# Interface mutations in a minibinder against a YD repeat-containing protein

The target is a YD repeat-containing protein from Pseudomonadota, and the sequence used here may be a single domain of it.

Target sequence: MSEMNEAPNVEECRYFLSCSGVRLPLKLLGPLEASELMNRNTYFRATYDAEGRIISCEKLVYGEVELRHDYAYGADGALVRARIAMGEDVSEIDCGADGVPLRS

Starting binder, 80 residues: SRRIVKKYRKEKRKIFAKGRERIEKGIGDLLKFSAALHRFDEEFDELIQNMRKDLKKVGGSEEAVRELDEEHKEFLKQFQ

Predicted starting complex, target first:
């Protein structure tokens, strides 16, 4: 059990209005409280590991997940892999040590 | 309130027309497609927030907002 020290995926969700799609991981903008979601059609929901790094990001539209990102980090903390899913369409992206995609 | 609804329906038509163009250009590239959808959804959500605010000031009904929400849902089905 001692070798299983990866932070579990926690239920702590943070909510956001929007994102900037310039790089991976997505930069989420406009923090929201859960009570502010009531009249919104579109928002983002993100989870974080124990070190505060974003590990998942979901875009919700009318209560349904339209887009999901999952992020994996290397031992040095750099993003090494992103999984992008939209319905049945999935892209897996390998990233270099600086968070720049290695391939198309 | 009828002027408010007319204003936002005109804005909605502009948002949907431009959004369709951008979304269709991204078909086949998941990153471009999802980015175009996000931009469209964000513009629509901003329209709805502003419309609700304006209607609330004059005691207007939420019916027109619900109609636009349904139109947005139907539009999105075309791309799923």
């Amino acid at each position: 059990m001692s070798e299983m020290n990866e932070a579990p995926n926690v239920e702590e969700c943070r909510y956001f209005l929007s994102c900037s799609g310039v790089r991976l991981p997505l930069k989420l903008l406009g923090p929201l409280e859960a009570s502010e979601l009531m009249n919104r059609n579109t928002y983002f929901r993100a989870t974080y590991d124990a070190e505060g790094r974003i590990i998942s990001c979901e875009k919700l539209v009318y209560g349904e997940v339209e887009l999901r990102h999952d992020y994996a980090y290397g031992a040095d903390g750099a993003l090494v892999r992103a999984r992008i899913a939209m319905g049945e369409d999935v892209s897996e992206i390998d990233c270099g040590a600086d968070g720049v995609p290695l391939r198309s | 309130s009828r002027r408010i609804v007319k204003k936002y329906r005109k804005e909605k038509r502009k948002i949907f027309a431009k959004g369709r163009e951008r979304i269709e250009k991204g078909i086949g590239d998941l990153l471009k497609f999802s980015a175009a959808l996000h931009r469209f959804d964000e513009e629509f959500d901003e329209l709805i927030q502003n419309m609700r605010k304006d209607l609330k000031k004059v005691g207007g009904s939420e019916e027109a907002v619900r109609e636009l929400d349904e139109e947005h849902k139907e539009f999105l089905k075309q791309f799923q």

The target site combines strands, which carry T42, F44, K59, E66, L67 and I84, with loops that carry L17 to C19, L24, N39 to N41 and Y62. The binder faces it with helices 2 and 3. All structures and binding effects described here come from computation, not experiment. Each variant is made from, and compared with, the incumbent, the best design up to that point.

## D41->S + D69->A

Predicted binding strength for the D41->S + D69->A variant is far lower than for the incumbent. Binder D41, on helix 2, forms a salt bridge with target K59, while D69, on helix 3, hydrogen-bonds to target N41 and Y62. Losing either interaction could matter, but the variant cannot be placed reliably, and the two effects are not separated.

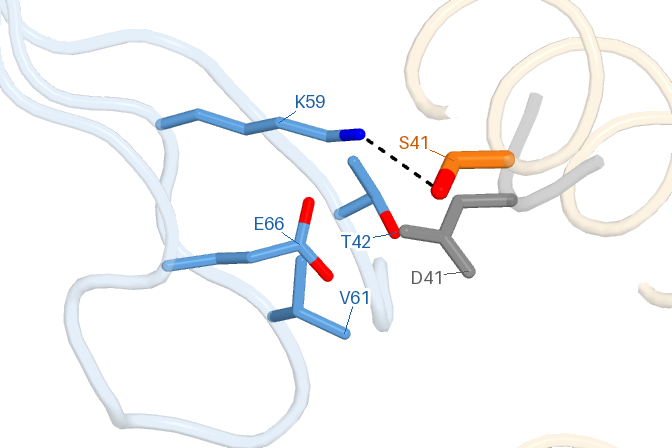
D41->S beside target T42, K59, V61 and E66, with the old side chain gray, the new one orange and target residues blue. The close-ups each come from a single predicted structure, whose polar contacts are dashed; the text follows the consensus of the predictions, so the two can differ.

## D45->E + D69->N

The predicted effect of D45->E + D69->N on binding is favorable. On helix 2, binder E45 keeps the salt bridge to target R40 and the hydrogen bond to the N41 backbone, and its longer side chain also reaches the T42 backbone. Binder N69 retains bonds to target N41 and, through the backbone, Y62. The extra reach may help, though neither mutation is isolated. Both are carried forward.

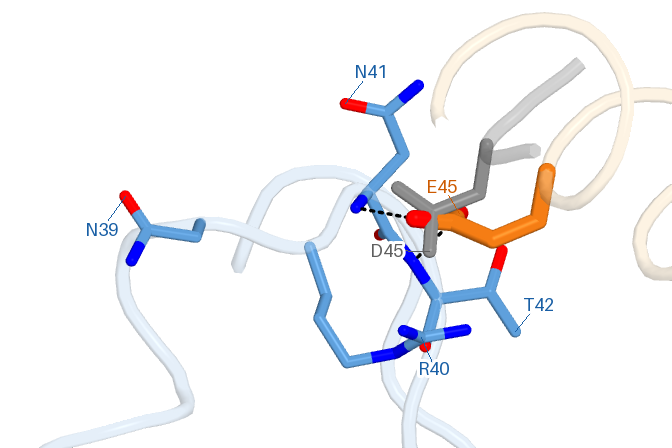
D45->E with target N39, R40, N41 and T42.

## D41->P + E42->P

If D41->P + E42->P is introduced, the incumbent is expected to remain by far the better binder. The original helix 2 residues pair with target K59 and hydrogen-bond to target S18, respectively. Consecutive prolines remove these groups and probably distort the helix, since proline lacks a backbone amide hydrogen. No dependable binding geometry emerges.

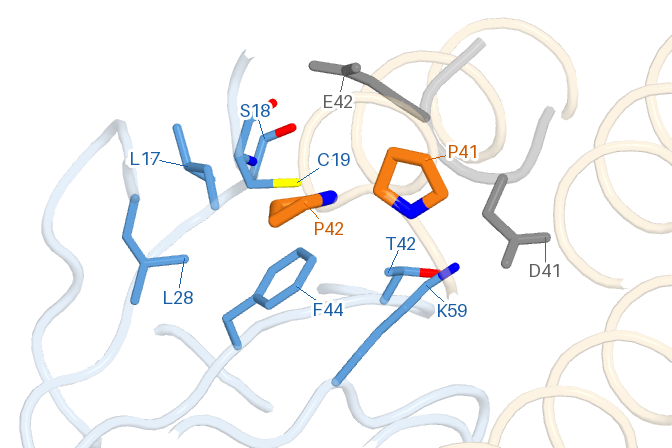
D41->P + E42->P superimposed on the incumbent's pose, near target S18, T42, F44 and K59.

## D41->H

Modelled binding for the D41->H variant is much weaker than for the incumbent. Histidine removes a negative charge near target E66, hydrogen-bonds to that residue and adds contact with target T42 and V61. It gives up the salt bridge to target K59, however, which appears to be worth more than these gains.

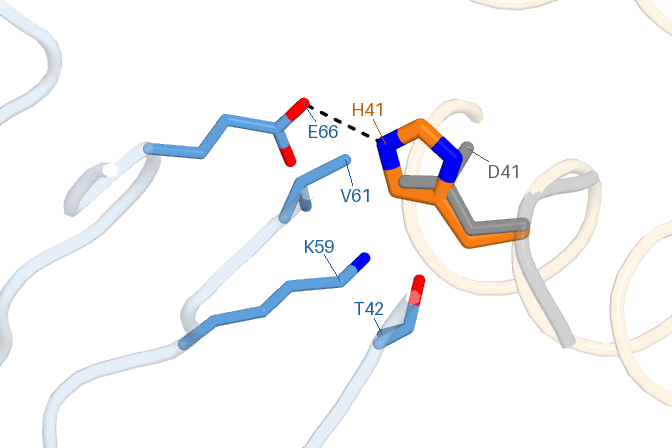
D41->H among target T42, K59, V61 and E66.

## H38->Y + K73->V

The computed effect of H38->Y + K73->V on binding is strongly detrimental. On helix 2, binder Y38 exchanges histidine's hydrogen bond to target S18 for one to target H69 and reaches target L26 and L67. Binder E42 also loses its bond to S18. On helix 3, V73 still lies against target Y62. Disturbance around S18 is a possible cause, but the valine may contribute.

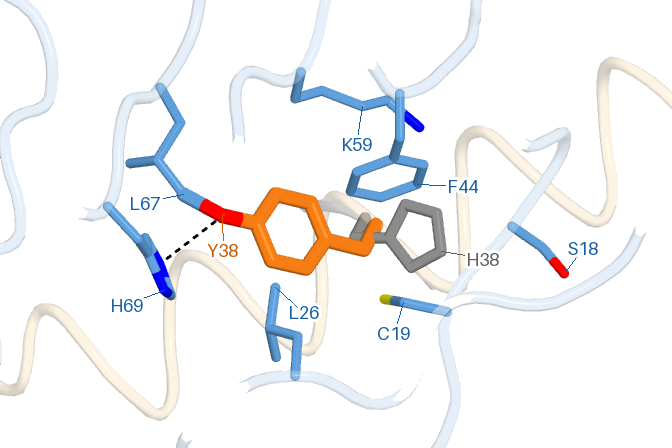
H38->Y with target S18, C19, L26, F44, K59, L67 and H69.

## L37->F + D41->T

With L37->F + D41->T, the variant is predicted to fall far short of the incumbent. Binder L37, on helix 2, originally rests against target E66, and the variant has no trustworthy placement for comparison. Threonine cannot form the salt bridge to target K59, consistent with the other losses at position 41, although the bulkier phenylalanine may also cost something.

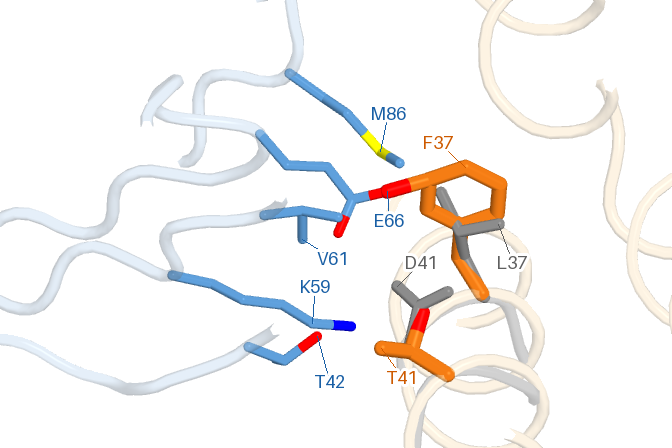
L37->F + D41->T near target T42, K59, V61, E66 and M86.

## L31->R + K73->R

Predicted binding strength for the L31->R + K73->R variant is lower than for the incumbent. Binder L31, on helix 2, only grazes a nonpolar patch including target L24, I84 and I93. R31 contacts it more fully and hydrogen-bonds to the target V22 backbone, while binder R73 stays against target Y62. The cost of bringing a charge into this patch may outweigh the added contact.

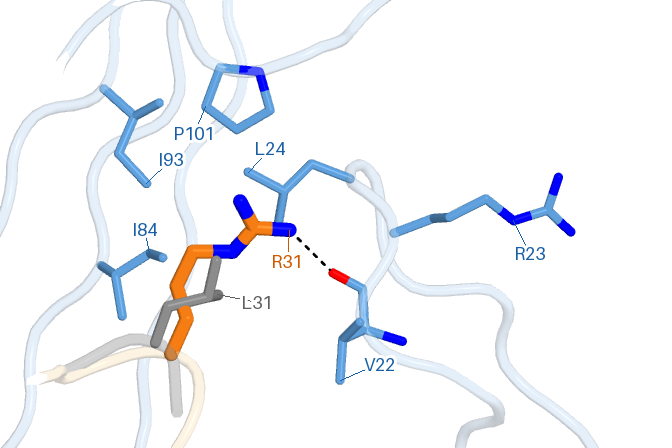
L31->R beside target V22, L24, I84 and I93.

## L37->K + R52->Q

The modelled effect of L37->K + R52->Q on binding is roughly neutral, and the incumbent stays. Binder K37 gains a salt bridge to target E66 and contact with M86. Further along helix 2, Q52 loses the arginine's hydrogen bond to the target N39 backbone. Gain and loss may cancel, or both may be small.

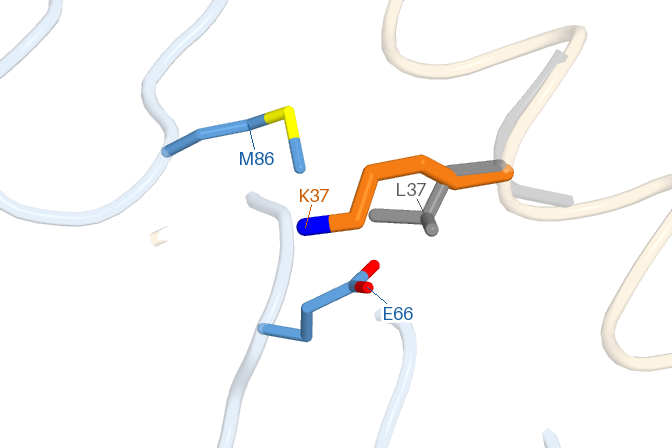
L37->K with target E66 and M86.

## L31->Y + N69->F

If L31->Y + N69->F is made, the incumbent is predicted to be much the better binder. Binder Y31 settles onto the nonpolar patch and bonds to the target V22 backbone. Binder F69 loses the hydrogen bonds to target N41 and Y62, and binder Q49 loses its bond to the target N39 backbone. These polar losses plausibly dominate, though neither mutation is tested alone.

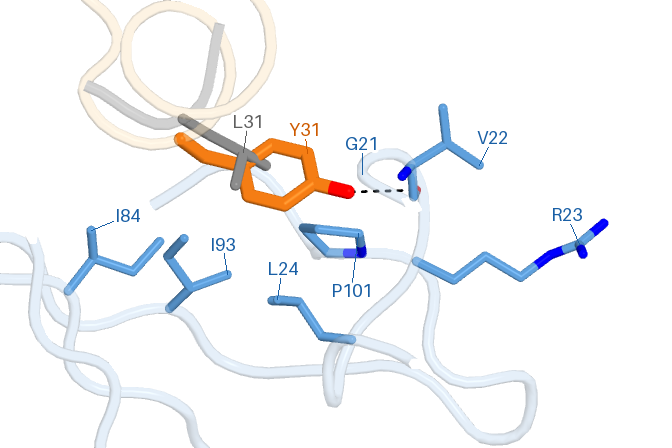
L31->Y near target V22, L24, I84, I93 and P101.

## S34->L

Computed binding strength for the S34->L variant is higher than for the incumbent. Both serine and leucine at this helix 2 position touch target L67, but leucine probably suits that nonpolar neighbor better than a hydroxyl does. The interface also adjusts: binder H38 gains a hydrogen bond to target K59, while binder L30 loses contact with target I84, M86 and D89. The mutation is kept.

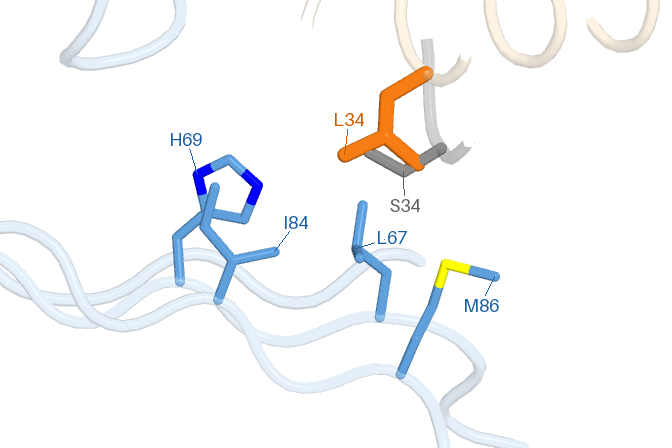
S34->L with target L67, H69, I84 and M86.

## E45->L

The predicted effect of E45->L on binding is severely detrimental. Binder E45 hydrogen-bonds to the backbone of target N41 and T42, which a leucine side chain cannot do, and L45 merely brushes this segment. Binder Q49 also loses its bond to target N39. The segment appears to need a polar partner.

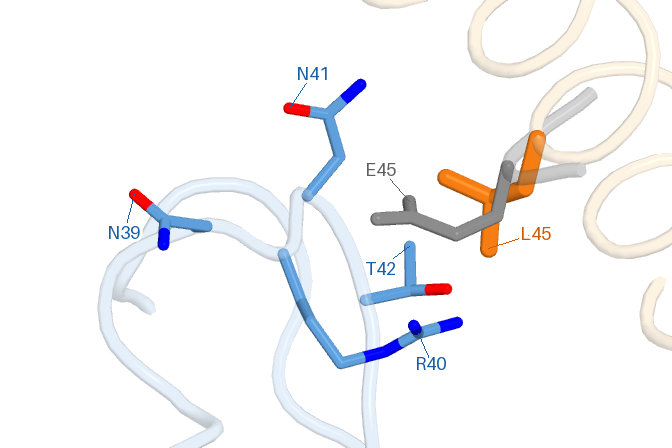
E45->L beside target N39, R40, N41 and T42.

## D29->S

With D29->S, the variant is expected to bind far less well than the incumbent. Binder position 29 lies in a loop, and neither residue makes a persistent contact with the target, so the contacts do not explain the result. An effect on the binder's own conformation is possible.

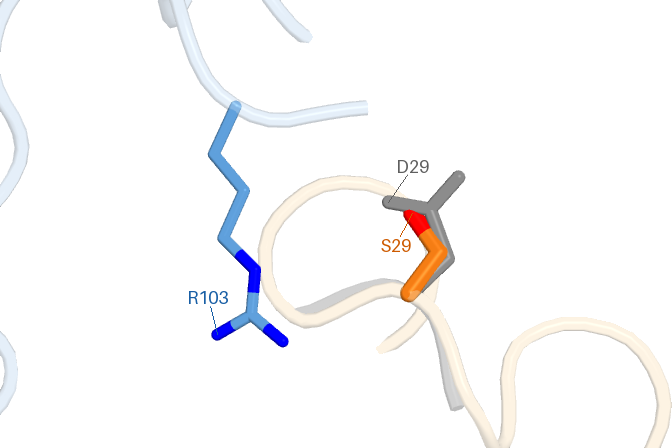
D29->S shown with target R103.

## L37->K + E42->Y

Modelled binding for the L37->K + E42->Y variant is stronger than for the incumbent. Binder Y42 gives up glutamate's hydrogen bond to target S18 but lies against both L17 and S18. Binder K37, like the leucine it replaces, only skims target K59, and here forms no salt bridge with E66. The aromatic contact is a plausible source of the gain, but it is not isolated. Both mutations enter the incumbent.

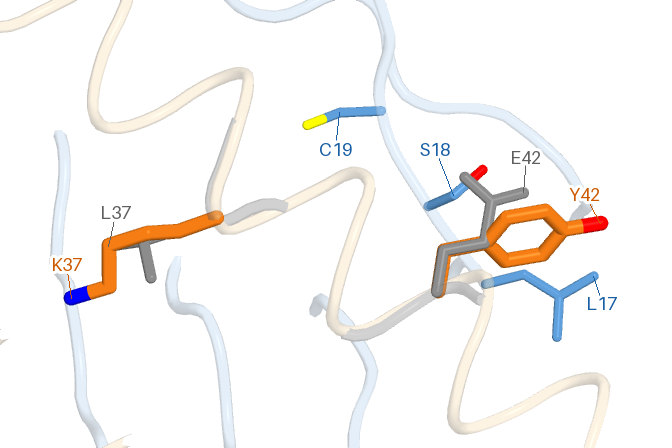
L37->K + E42->Y with target L17, S18 and C19.

## N69->W

The computed effect of N69->W on binding is highly unfavorable. Binder N69 hydrogen-bonds to target N41 and Y62, whereas the tryptophan variant finds no well-defined position on the target. As with the earlier phenylalanine, a large ring seems a poor substitute for a compact polar group.

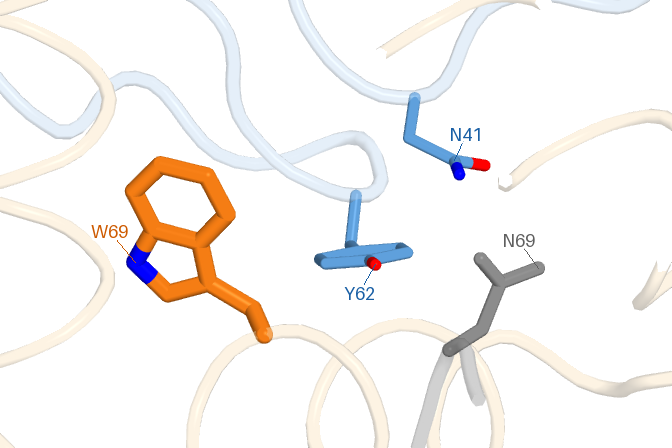
N69->W overlaid on the incumbent's pose, with target N41 and Y62.

## D41->H in the updated background

If D41->H is made in the current incumbent, predicted binding falls sharply. Binder H41 now hydrogen-bonds to target T42, and binder K37 gains a salt bridge to target E66. Neither appears to compensate for the lost pairing with target K59, so the preference for aspartate holds in both backgrounds.

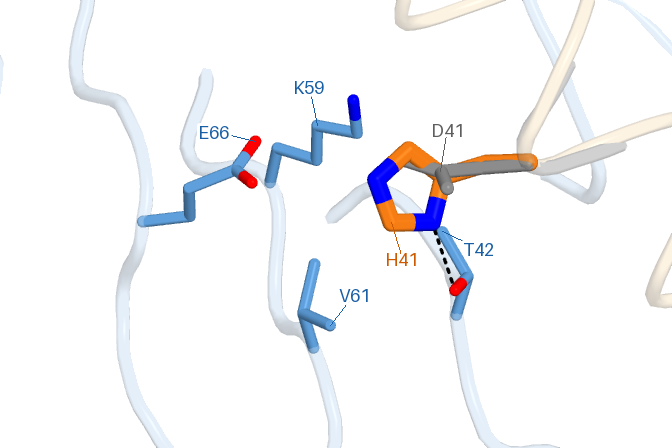
D41->H with target T42, K59, V61 and E66.

## E45->D + Q49->T

Predicted binding strength for the E45->D + Q49->T variant is about level with the incumbent, which is retained. Binder D45 keeps the bonds to the target N41 and T42 backbone, adds bonds to their side chains and forms a salt bridge with target R40. On the same helix, the shorter T49 loses the bond to the target N39 backbone. These changes may offset one another.

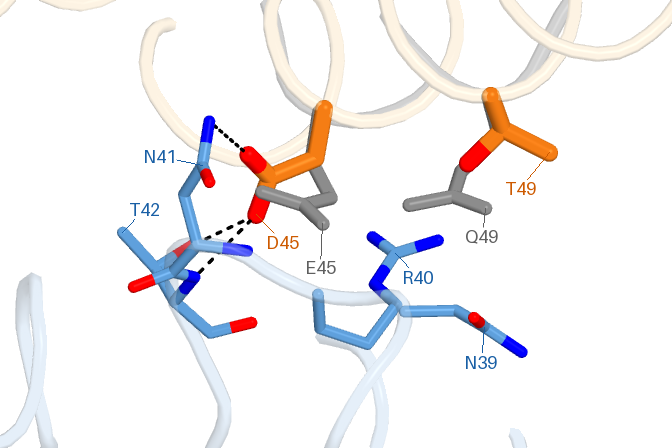
E45->D + Q49->T beside target N39, R40, N41 and T42.

## S34->L + L37->K + E42->Y + D45->E + D69->N

The best design overall carries these five mutations and is predicted to bind far better than the starting sequence, with a confidently modelled interface.

Final sequence: SRRIVKKYRKEKRKIFAKGRERIEKGIGDLLKFLAAKHRFDYEFEELIQNMRKDLKKVGGSEEAVRELNEEHKEFLKQFQ

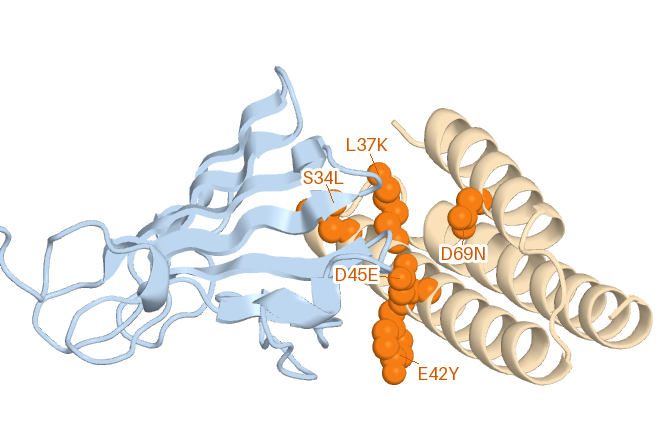
The whole final complex, with the target pale blue, the binder pale orange and side chains that differ from the start as orange spheres.

## What the target wants from a binder

The predictions favor an aspartate at binder position 41, paired with target K59 despite the nearby negative charge of E66. Every variant that replaces it fares far worse, including the isolated histidine. Position 45 favors an acidic side chain that bonds to the backbone of target N41 and T42, and position 69 a compact polar one, such as asparagine, facing target N41 and Y62.

Around these anchors, the models favor leucine at binder position 34 against target L67. Tyrosine at 42, against target L17 and S18, is favored in combination with lysine at 37. The best design also keeps binder H38 against target C19, F44 and K59, binder Q49 and R52 on the target N39 backbone, and binder H72 and K73 against target Y62, although their individual contributions are untested.

The predictions argue against leucine at binder position 45, large aromatics at 69 and serine in place of loop residue D29. Paired mutations also cast doubt on prolines in helix 2, tyrosine at 38, and arginine or tyrosine at 31. Overall, they favor adding nonpolar contact where it leaves the polar anchors at 41, 45 and 69 intact.